User: How does this starting nanobody sit on its target, a DUF4242 domain-containing protein from Mycobacteriaceae?

Target: MSGAVPTATRFLVEWYRPDLTPQSTDDLVADLDRATADLSAEGSPVWVLMTLAVPTDEVLYGVFAAHSPDVVQAACIRAGAAPERMSYDVDARITEHFRVGSSGPPPQLAV

Starting design: QVQLQESGGGLVQAGGSLRLSCAASGNIFNIYGAGWYRQAPGKEREFVAAIQGLGTTAYADSVKGRFTISRDNAKNTVYLQMNSLKPEDTAVYYCASGDEAYWGQGTQVTVSS

Backbone model:
Amino acid sequence: MSGAVPTATRFLVEWYRPDLTPQSTDDLVADLDRATADLSAEGSPVWVLMTLAVPTDEVLYGVFAAHSPDVVQAACIRAGAAPERMSYDVDARITEHFRVGSSGPPPQLAV
Amino acid sequence: QVQLQESGGGLVQAGGSLRLSCAASGNIFNIYGAGWYRQAPGKEREFVAAIQGLGTTAYADSVKGRFTISRDNAKNTVYLQMNSLKPEDTAVYYCASGDEAYWGQGTQVTVSS
């Protein structure tokens, strides 16, 4: 990595979603996949890294990587789901289970 | 500490094809997607292609119709098929995880006229 390209940072988006279902989550994630691809092709790289649905709280979370919060907000709006809240400079850590490149039997849960 | 390793670069005549590969040491591409970038001498690194976590693809205008990004999640590998290559495509090509936290060391592509 060289030149003037800065390192992307991570953002946490929160959506309040009454009656959250697996299908409505899948639909939003598909719309986000398209919106982020389009913005990336337009020169504003942005990525959806993870979504977490918490139906008992009627909340969906999304973790994004991007170079500005404005790009994350644009992706969400294009996907039809304006953020309820956005947190910046998020430090997302993934357990060793997802970081291990083992090709053997399914990995054991690290937690 | 995911490692990304590009391969498949080389010298090719204009109009030719190459297929680049980027192998990850972990299950990262099906979660985060992947991107290809390139940097020619004296120029800024530029976006080439992306595949998002659910598989939606995007391309820079300069490569649209000629390059195809794909992935094989079972092999933790992302590919860039480059067809109809032009001398302007000469660059070091880098793969990156979708979160841009991990980058490969790059593979040289040289297109002679």

Reply: Every structure and binding change here is a computed prediction, not a measurement. Numbering runs sequentially along each chain.

The binder's CDR2 lies along a target helix, where Leu54 and Thr56 hydrogen-bond to target Asp33 and Gln52 to target Thr36. The target's Trp47, on a strand, meets binder Ala50, Gln52 and the backbone of Gly98. In CDR3, Asp99 forms a salt bridge with target Arg10, and Glu100 hydrogen-bonds to target His67. CDR1 rests Ile31 on target Phe98 and Tyr32 on target Leu49 and Ile94.

User: Should I expect N27V to leave binding intact, or change it?

Reply: Expect a change for the worse. The binder's Asn27, in CDR1, only grazes target Phe98, yet with valine there is no reliable placement of the nanobody. So faint a contact does not explain the loss. The starting design remains the incumbent, the best so far.

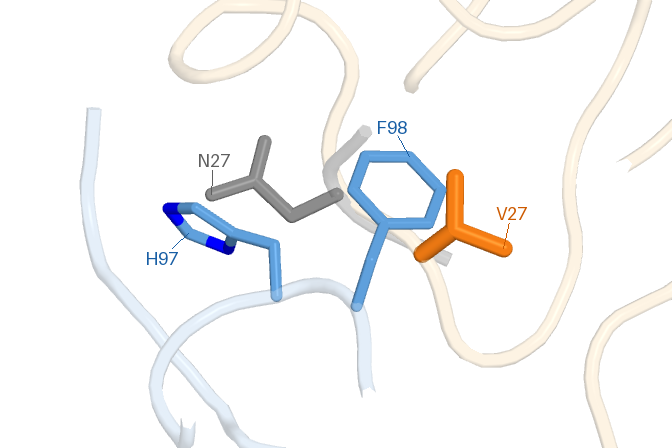
N27V near target His97 and Phe98, with the old side chain gray, the new one orange and target residues blue. Here and below, any dashes link polar atoms that lie close in one sampled model; some don't hold up in repeat predictions, and the text doesn't count them.

User: How does predicted affinity respond to I31Q+L54N?

Reply: Predicted affinity falls sharply. The binder's Ile31 lies against target Phe98, and its Leu54 against target Val29 and Asp33. With polar amides in both places, the pose becomes uncertain. Lost hydrophobic contact is a plausible cause, though neither swap is isolated.

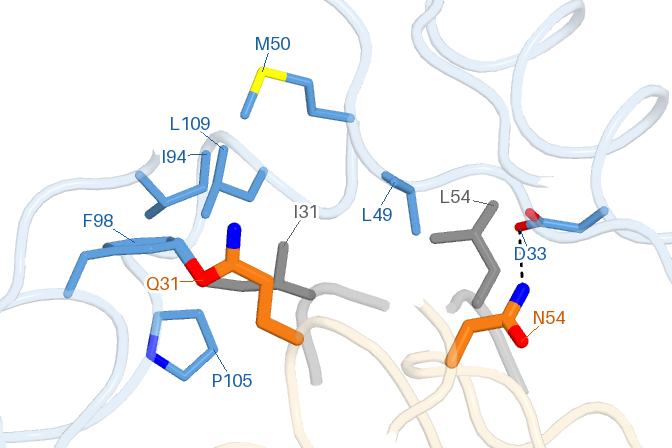
I31Q+L54N, with target residues including Asp33, Leu49 and Phe98.

User: Does Y59V+A101D strengthen the binder's modelled hold?

Reply: Yes, it strengthens predicted binding, and both swaps enter the incumbent. In CDR3, Ala101 hardly reaches target Arg10, whereas aspartate forms a salt bridge with it. Binder position 59 only skims target Ala41 as either tyrosine or valine. The charge pair looks the likelier explanation, but the swaps come together and the pose shifts, so credit is uncertain.

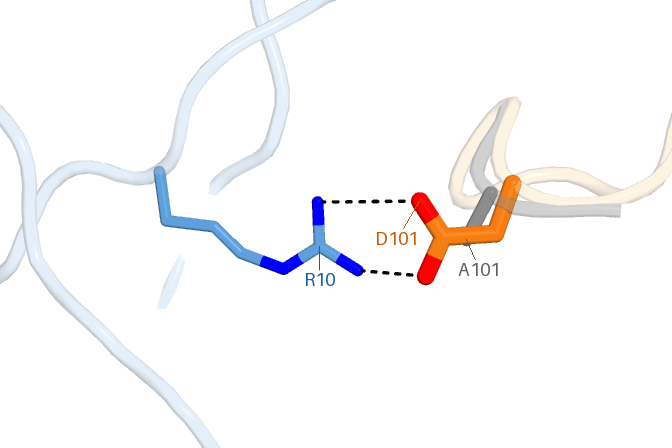
A101D beside target Arg10.

User: Does G53A reduce predicted binding?

Reply: No, predicted binding holds. This CDR2 position hydrogen-bonds to target Asp33 through its backbone, which alanine also does. The added methyl brings no evident gain, and the incumbent keeps glycine.

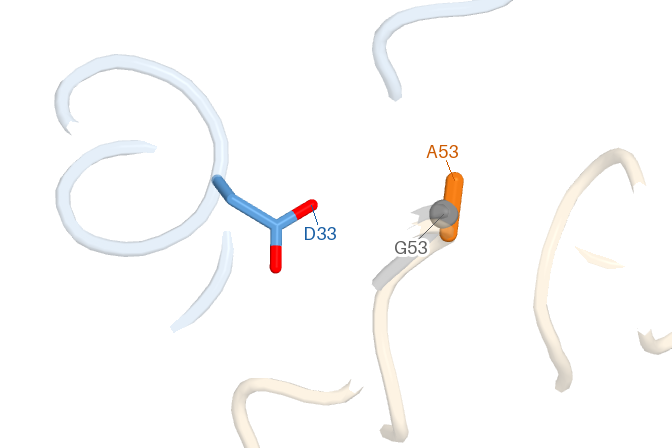
G53A beside target Asp33.

User: Should I expect L54G+D99E to change binding?

Reply: Yes, for the worse in the prediction. Glycine at binder position 54 keeps the backbone bond to target Asp33 but gives up leucine's packing against target Val29, Ala30 and Asp33. Neighbouring Gly53 also loses its bond to that aspartate. In CDR3, the longer Glu99 touches target Arg10 and Leu49 without making aspartate's salt bridge. Either swap could be responsible, and neither is kept.

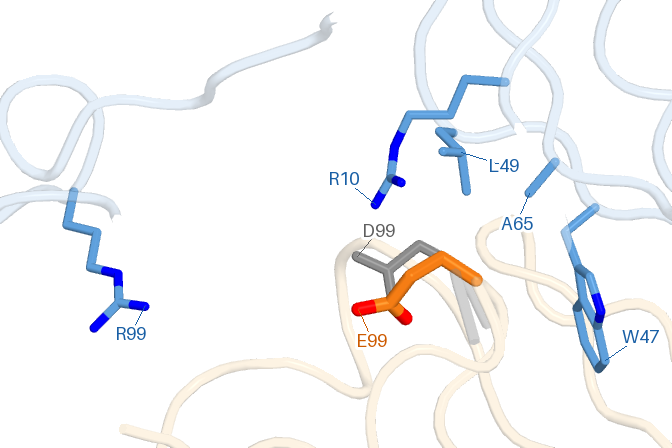
D99E among target Arg10, Trp47, Leu49, Ala65 and Arg99.

User: Describe the change in predicted affinity from T56V+G98K.

Reply: Predicted affinity drops steeply. No dependable pose emerges, so only the old contacts offer clues. Valine resembles binder Thr56 in shape but lacks the hydroxyl that bonds to target Asp33. Lysine adds a long, charged side chain where binder Gly98 brings its backbone up to target Trp47. Both could do harm, and this trial cannot separate them.

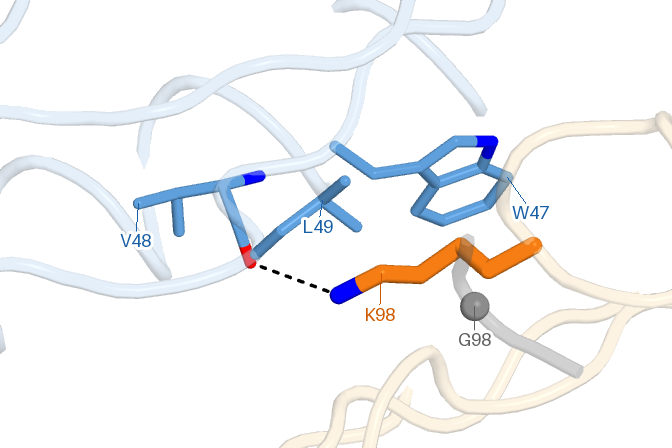
G98K beside target Trp47, Val48 and Leu49.

User: Does T56I alone strengthen the predicted hold?

Reply: No, predicted binding gets far weaker. The binder's Thr56 sits against target Asp33, Arg34 and Ala37, bonding to the aspartate through both backbone and hydroxyl. With isoleucine, the placement is unreliable. A larger, nonpolar side chain probably suits that carboxylate poorly, since it cannot donate a hydrogen bond.

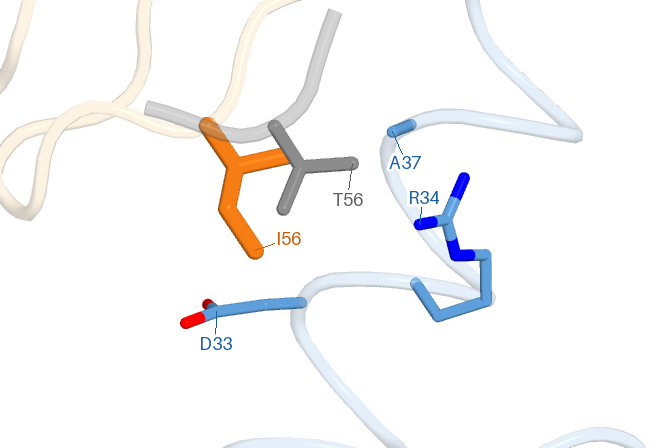
T56I beside target Asp33, Arg34 and Ala37.

User: Does A58G reduce modelled binding?

Reply: No, modelled binding increases, and Gly58 joins the incumbent. The binder's Ala58 presses on target Ala37, while glycine only brushes Ala37 and Ala41. Elsewhere, binder Glu100 gains packing with target Trp47, and Asp101 a salt bridge to target Arg99. In exchange, binder Gln52 loses its bond to the target's Val46 backbone, and Asp99 its bridge to target Arg10. Removing the methyl may let the nanobody settle more comfortably against the helix.

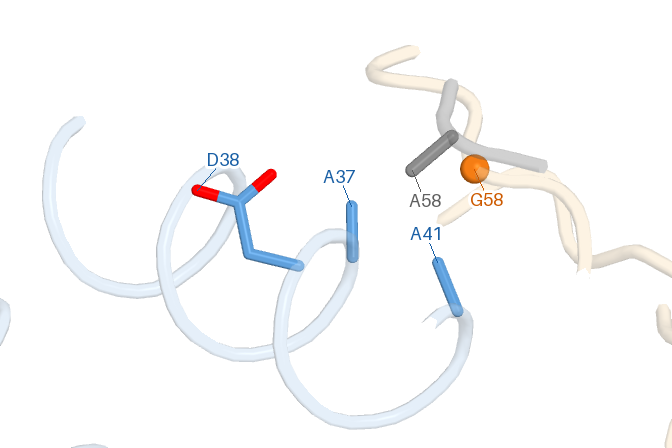
A58G beside target Ala37, Asp38 and Ala41.

User: Should I expect A34I+L54R to leave binding intact?

Reply: No, expect it to worsen. Binder position 34 makes only glancing contact with target Trp47 either way. Arg54 gains a salt bridge to target Asp33 and still touches Val29, but lacks leucine's backbone bond and its contact with target Ala30. The pose shifts: despite some new polar contacts, binder Gly53 loses its bond to Asp33, and Gln52 its packing with target Thr36 and Ala37. The new charge pair apparently cannot make up for a disturbed CDR2, whichever swap disturbs it.

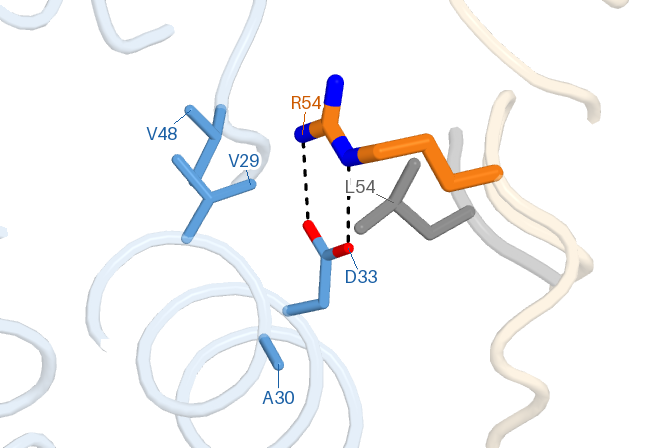
L54R among target Val29, Ala30, Asp33 and Val48.

User: What happens to predicted affinity with D101E?

Reply: Predicted affinity holds steady. The binder's Asp101 pairs with target Arg10 and Arg99, while glutamate pairs with Arg10 alone. Binder Asp99 also loses its bridge to target Arg99, and Tyr102 its packing there. Either acid seems adequate, perhaps because both reach Arg10. The incumbent keeps aspartate.

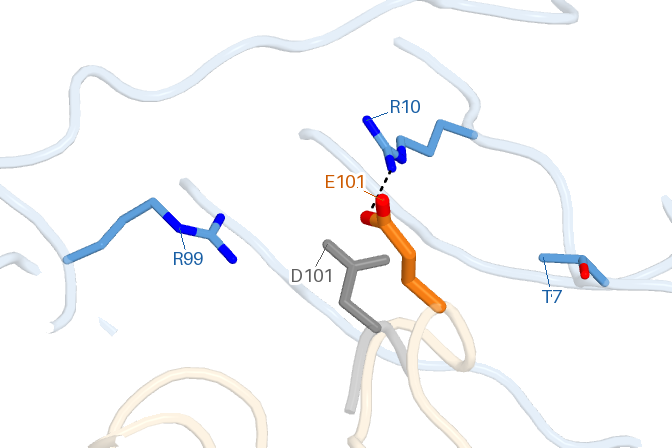
D101E near target Thr7, Arg10 and Arg99.

User: Does I31F strengthen the computed hold on the target?

Reply: No, computed binding stays roughly where it was. In the incumbent, binder Ile31 only skirts the target from Phe98 to Gly101, and phenylalanine merely grazes Phe98. The larger ring finds no close packing, so isoleucine stays.

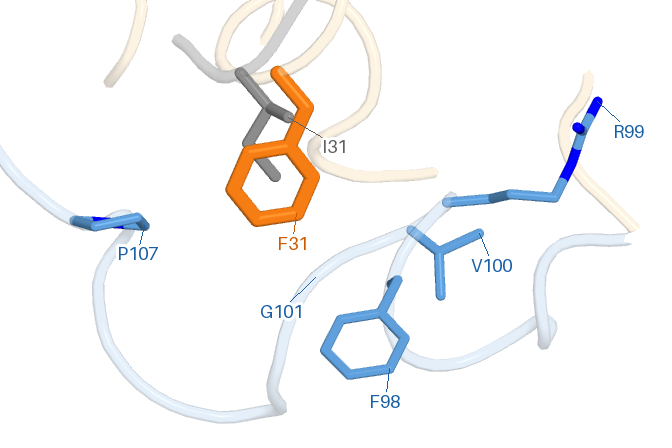
I31F near target Phe98, Arg99, Val100 and Gly101.

User: Does L54A+G58A reduce predicted binding?

Reply: Yes, predicted binding is greatly reduced. The binder's Ala54 keeps its backbone bond to target Asp33 but no longer reaches Val29 or Ala30, and binder Gly53 loses its bond to Asp33. Ala58 again presses on target Ala37, while binder Phe47 and Glu100 lose packing with target Pro45 and Trp47, respectively. Undoing the favourable A58G probably contributes, and shortening leucine may add to the cost.

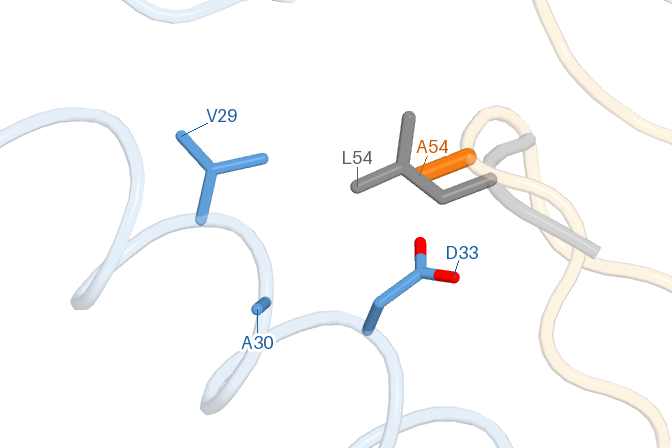
L54A beside target Val29, Ala30 and Asp33.

User: Should I expect E100Q+Y102D to preserve binding, or change it?

Reply: Expect a large change for the worse. The binder's Glu100 hydrogen-bonds to target Trp47 and His67 and lies against Ala8 and Trp47. Neutral glutamine loses those bonds and scarcely meets that surface. Binder Asp102 makes a salt bridge to target Arg99 but gives up tyrosine's packing against Arg99 and Val100. The bridge seems a poor trade, though the loss cannot be assigned to one swap.

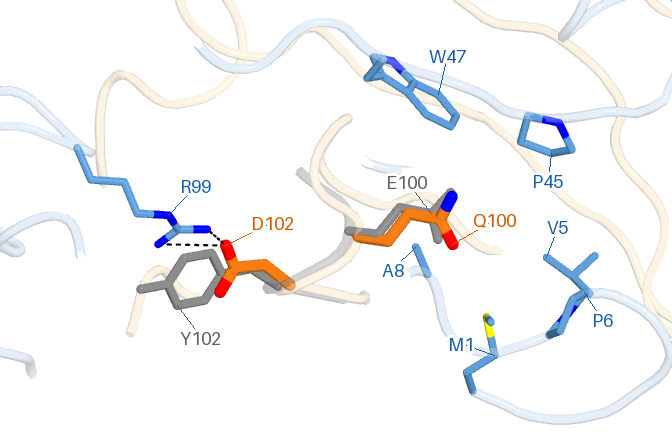
E100Q+Y102D, with target residues including Ala8, Trp47 and Arg99.

User: Describe the predicted affinity after Y32F.

Reply: Predicted affinity is about level. The binder's Tyr32 rests on target Leu49, and phenylalanine keeps that contact while also reaching Ile94. The hydroxyl appears dispensable, but the incumbent is unchanged.

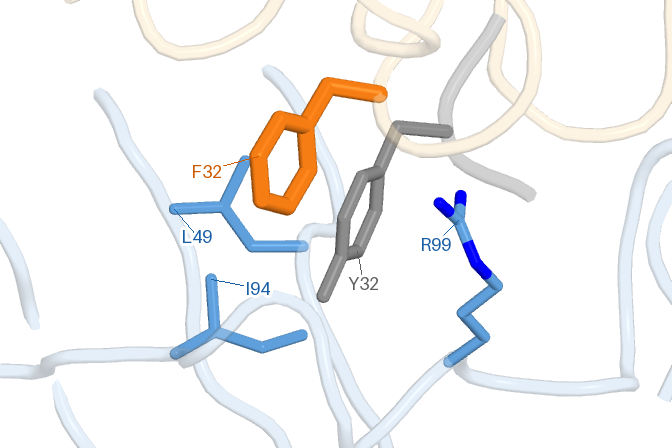
Y32F beside target Leu49, Ile94 and Arg99.

User: Does Y32R+I51E strengthen the modelled grip?

Reply: No, modelled binding gets much weaker. The nanobody no longer has a trustworthy pose. Arginine replaces the binder's ring on hydrophobic target Leu49 with a charged chain. Binder Ile51 has minimal contact with target Trp47, but this position usually faces into a nanobody's fold, where glutamate could unsettle CDR2. Either explanation remains possible.

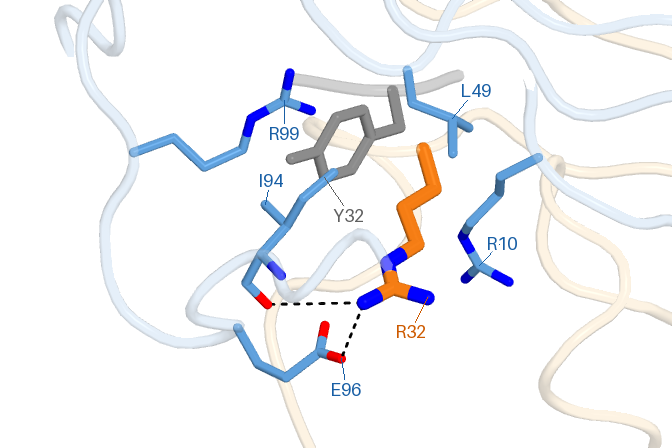
Y32R among target Arg10, Leu49, Ile94, Glu96 and Arg99.

User: Does G98N reduce expected binding?

Reply: Yes, expected binding declines. The binder's Asn98 keeps glycine's backbone bond to target Trp47 and adds packing there. However, the pose shifts, and binder Glu100 loses both its hydrogen bond and its packing with Trp47. Binder Asp99 trades a backbone bond to target Arg10 for a salt bridge. A side chain here seems to push CDR3 out of a better arrangement.

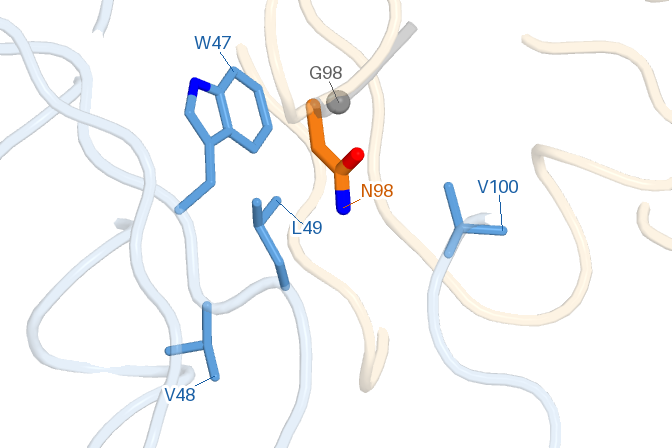
G98N near target Trp47, Val48, Leu49 and Val100.

User: Should I expect T56S to leave binding intact, or change it?

Reply: Expect a change for the better, so Ser56 enters the incumbent. Serine keeps threonine's backbone and side-chain bonds to target Asp33 and its packing with Asp33 and Arg34, but no longer leans on Ala37. The backbone of binder Thr57 now bonds to target Arg34, and Gln52 regains its bond to the target's Val46 backbone. Alongside the isoleucine and valine trials, this suggests that the site favours a hydroxyl with little bulk around it.

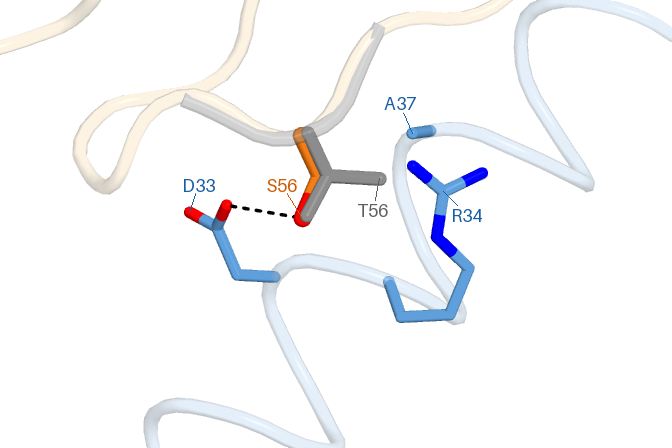
T56S beside target Asp33, Arg34 and Ala37.

User: How does G98Y affect predicted affinity?

Reply: Predicted affinity falls. The binder's Tyr98 retains the backbone bond to target Trp47 and lies against Trp47 and Leu49. But the pose moves, binder Tyr32 loses its packing with Leu49, and Asp99 switches its salt bridge from target Arg99 to Arg10. As with asparagine, added local contact appears to come at the neighbours' expense, so glycine stays.

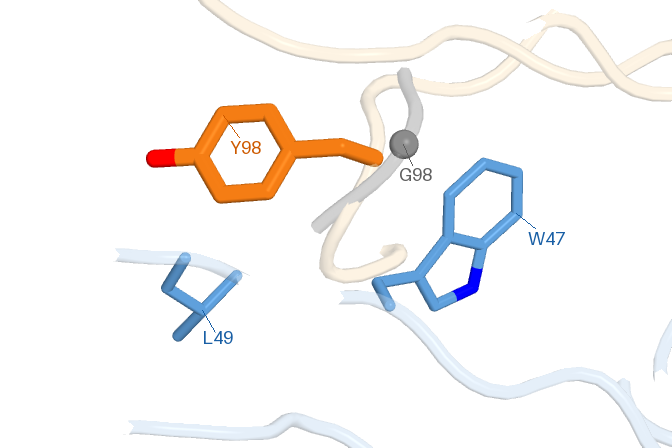
G98Y beside target Trp47 and Leu49.

User: With Ser56 in the binder, does Y32F strengthen the predicted hold?

Reply: No, predicted binding stays about the same. Both rings rest on target Leu49 and Ile94, again suggesting that the ring matters more than its hydroxyl. The incumbent keeps tyrosine.

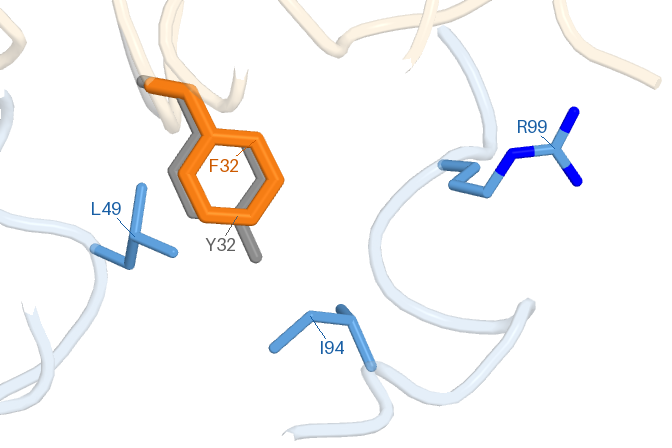
Y32F near target Leu49, Ile94 and Arg99.

User: Which design comes out best, and what does this target want from a binder?

Reply: The best carries T56S+A58G+Y59V+A101D. It is predicted to bind far better than the start, with a confidently modelled interface.

Final design: QVQLQESGGGLVQAGGSLRLSCAASGNIFNIYGAGWYRQAPGKEREFVAAIQGLGSTGVADSVKGRFTISRDNAKNTVYLQMNSLKPEDTAVYYCASGDEDYWGQGTQVTVSS

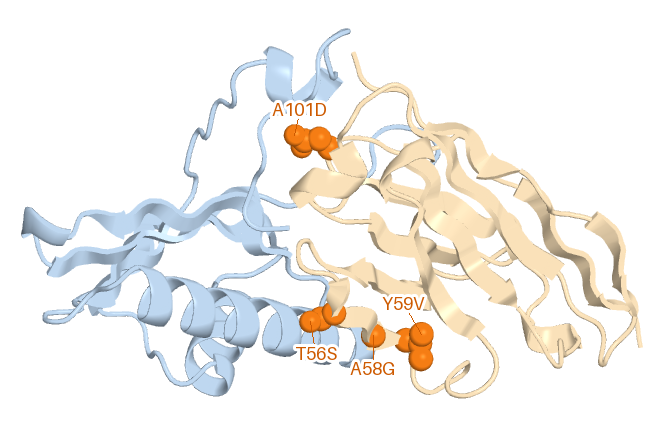
The whole final complex, with the target pale blue, the binder pale orange and side chains that differ from the start as orange spheres.

Against the target helix, the predictions favour a compact CDR2. The binder's backbone from Gly53 to Ser56 bonds to target Asp33, joined by serine's hydroxyl, while Gln52 bonds to target Thr36 and Val46. Glycine does better than alanine at binder position 58. Leu54 covers target Val29 and Ala30 and seems worth keeping, though its replacements all come paired with other swaps.

Around the target's Trp47 and Leu49, they favour glycine at binder position 98 and an aromatic ring at 32. They also point to an acidic CDR3, with Glu100 bonding to target Trp47 and His67, Asp99 and Tyr102 meeting target Arg99, and either acid at 101 facing target Arg10.

The predictions argue against nonpolar bulk at binder position 56, large side chains at 98 and valine at 27, and, less certainly, against charge at 32 or 51. An added contact is not enough if it displaces those around it.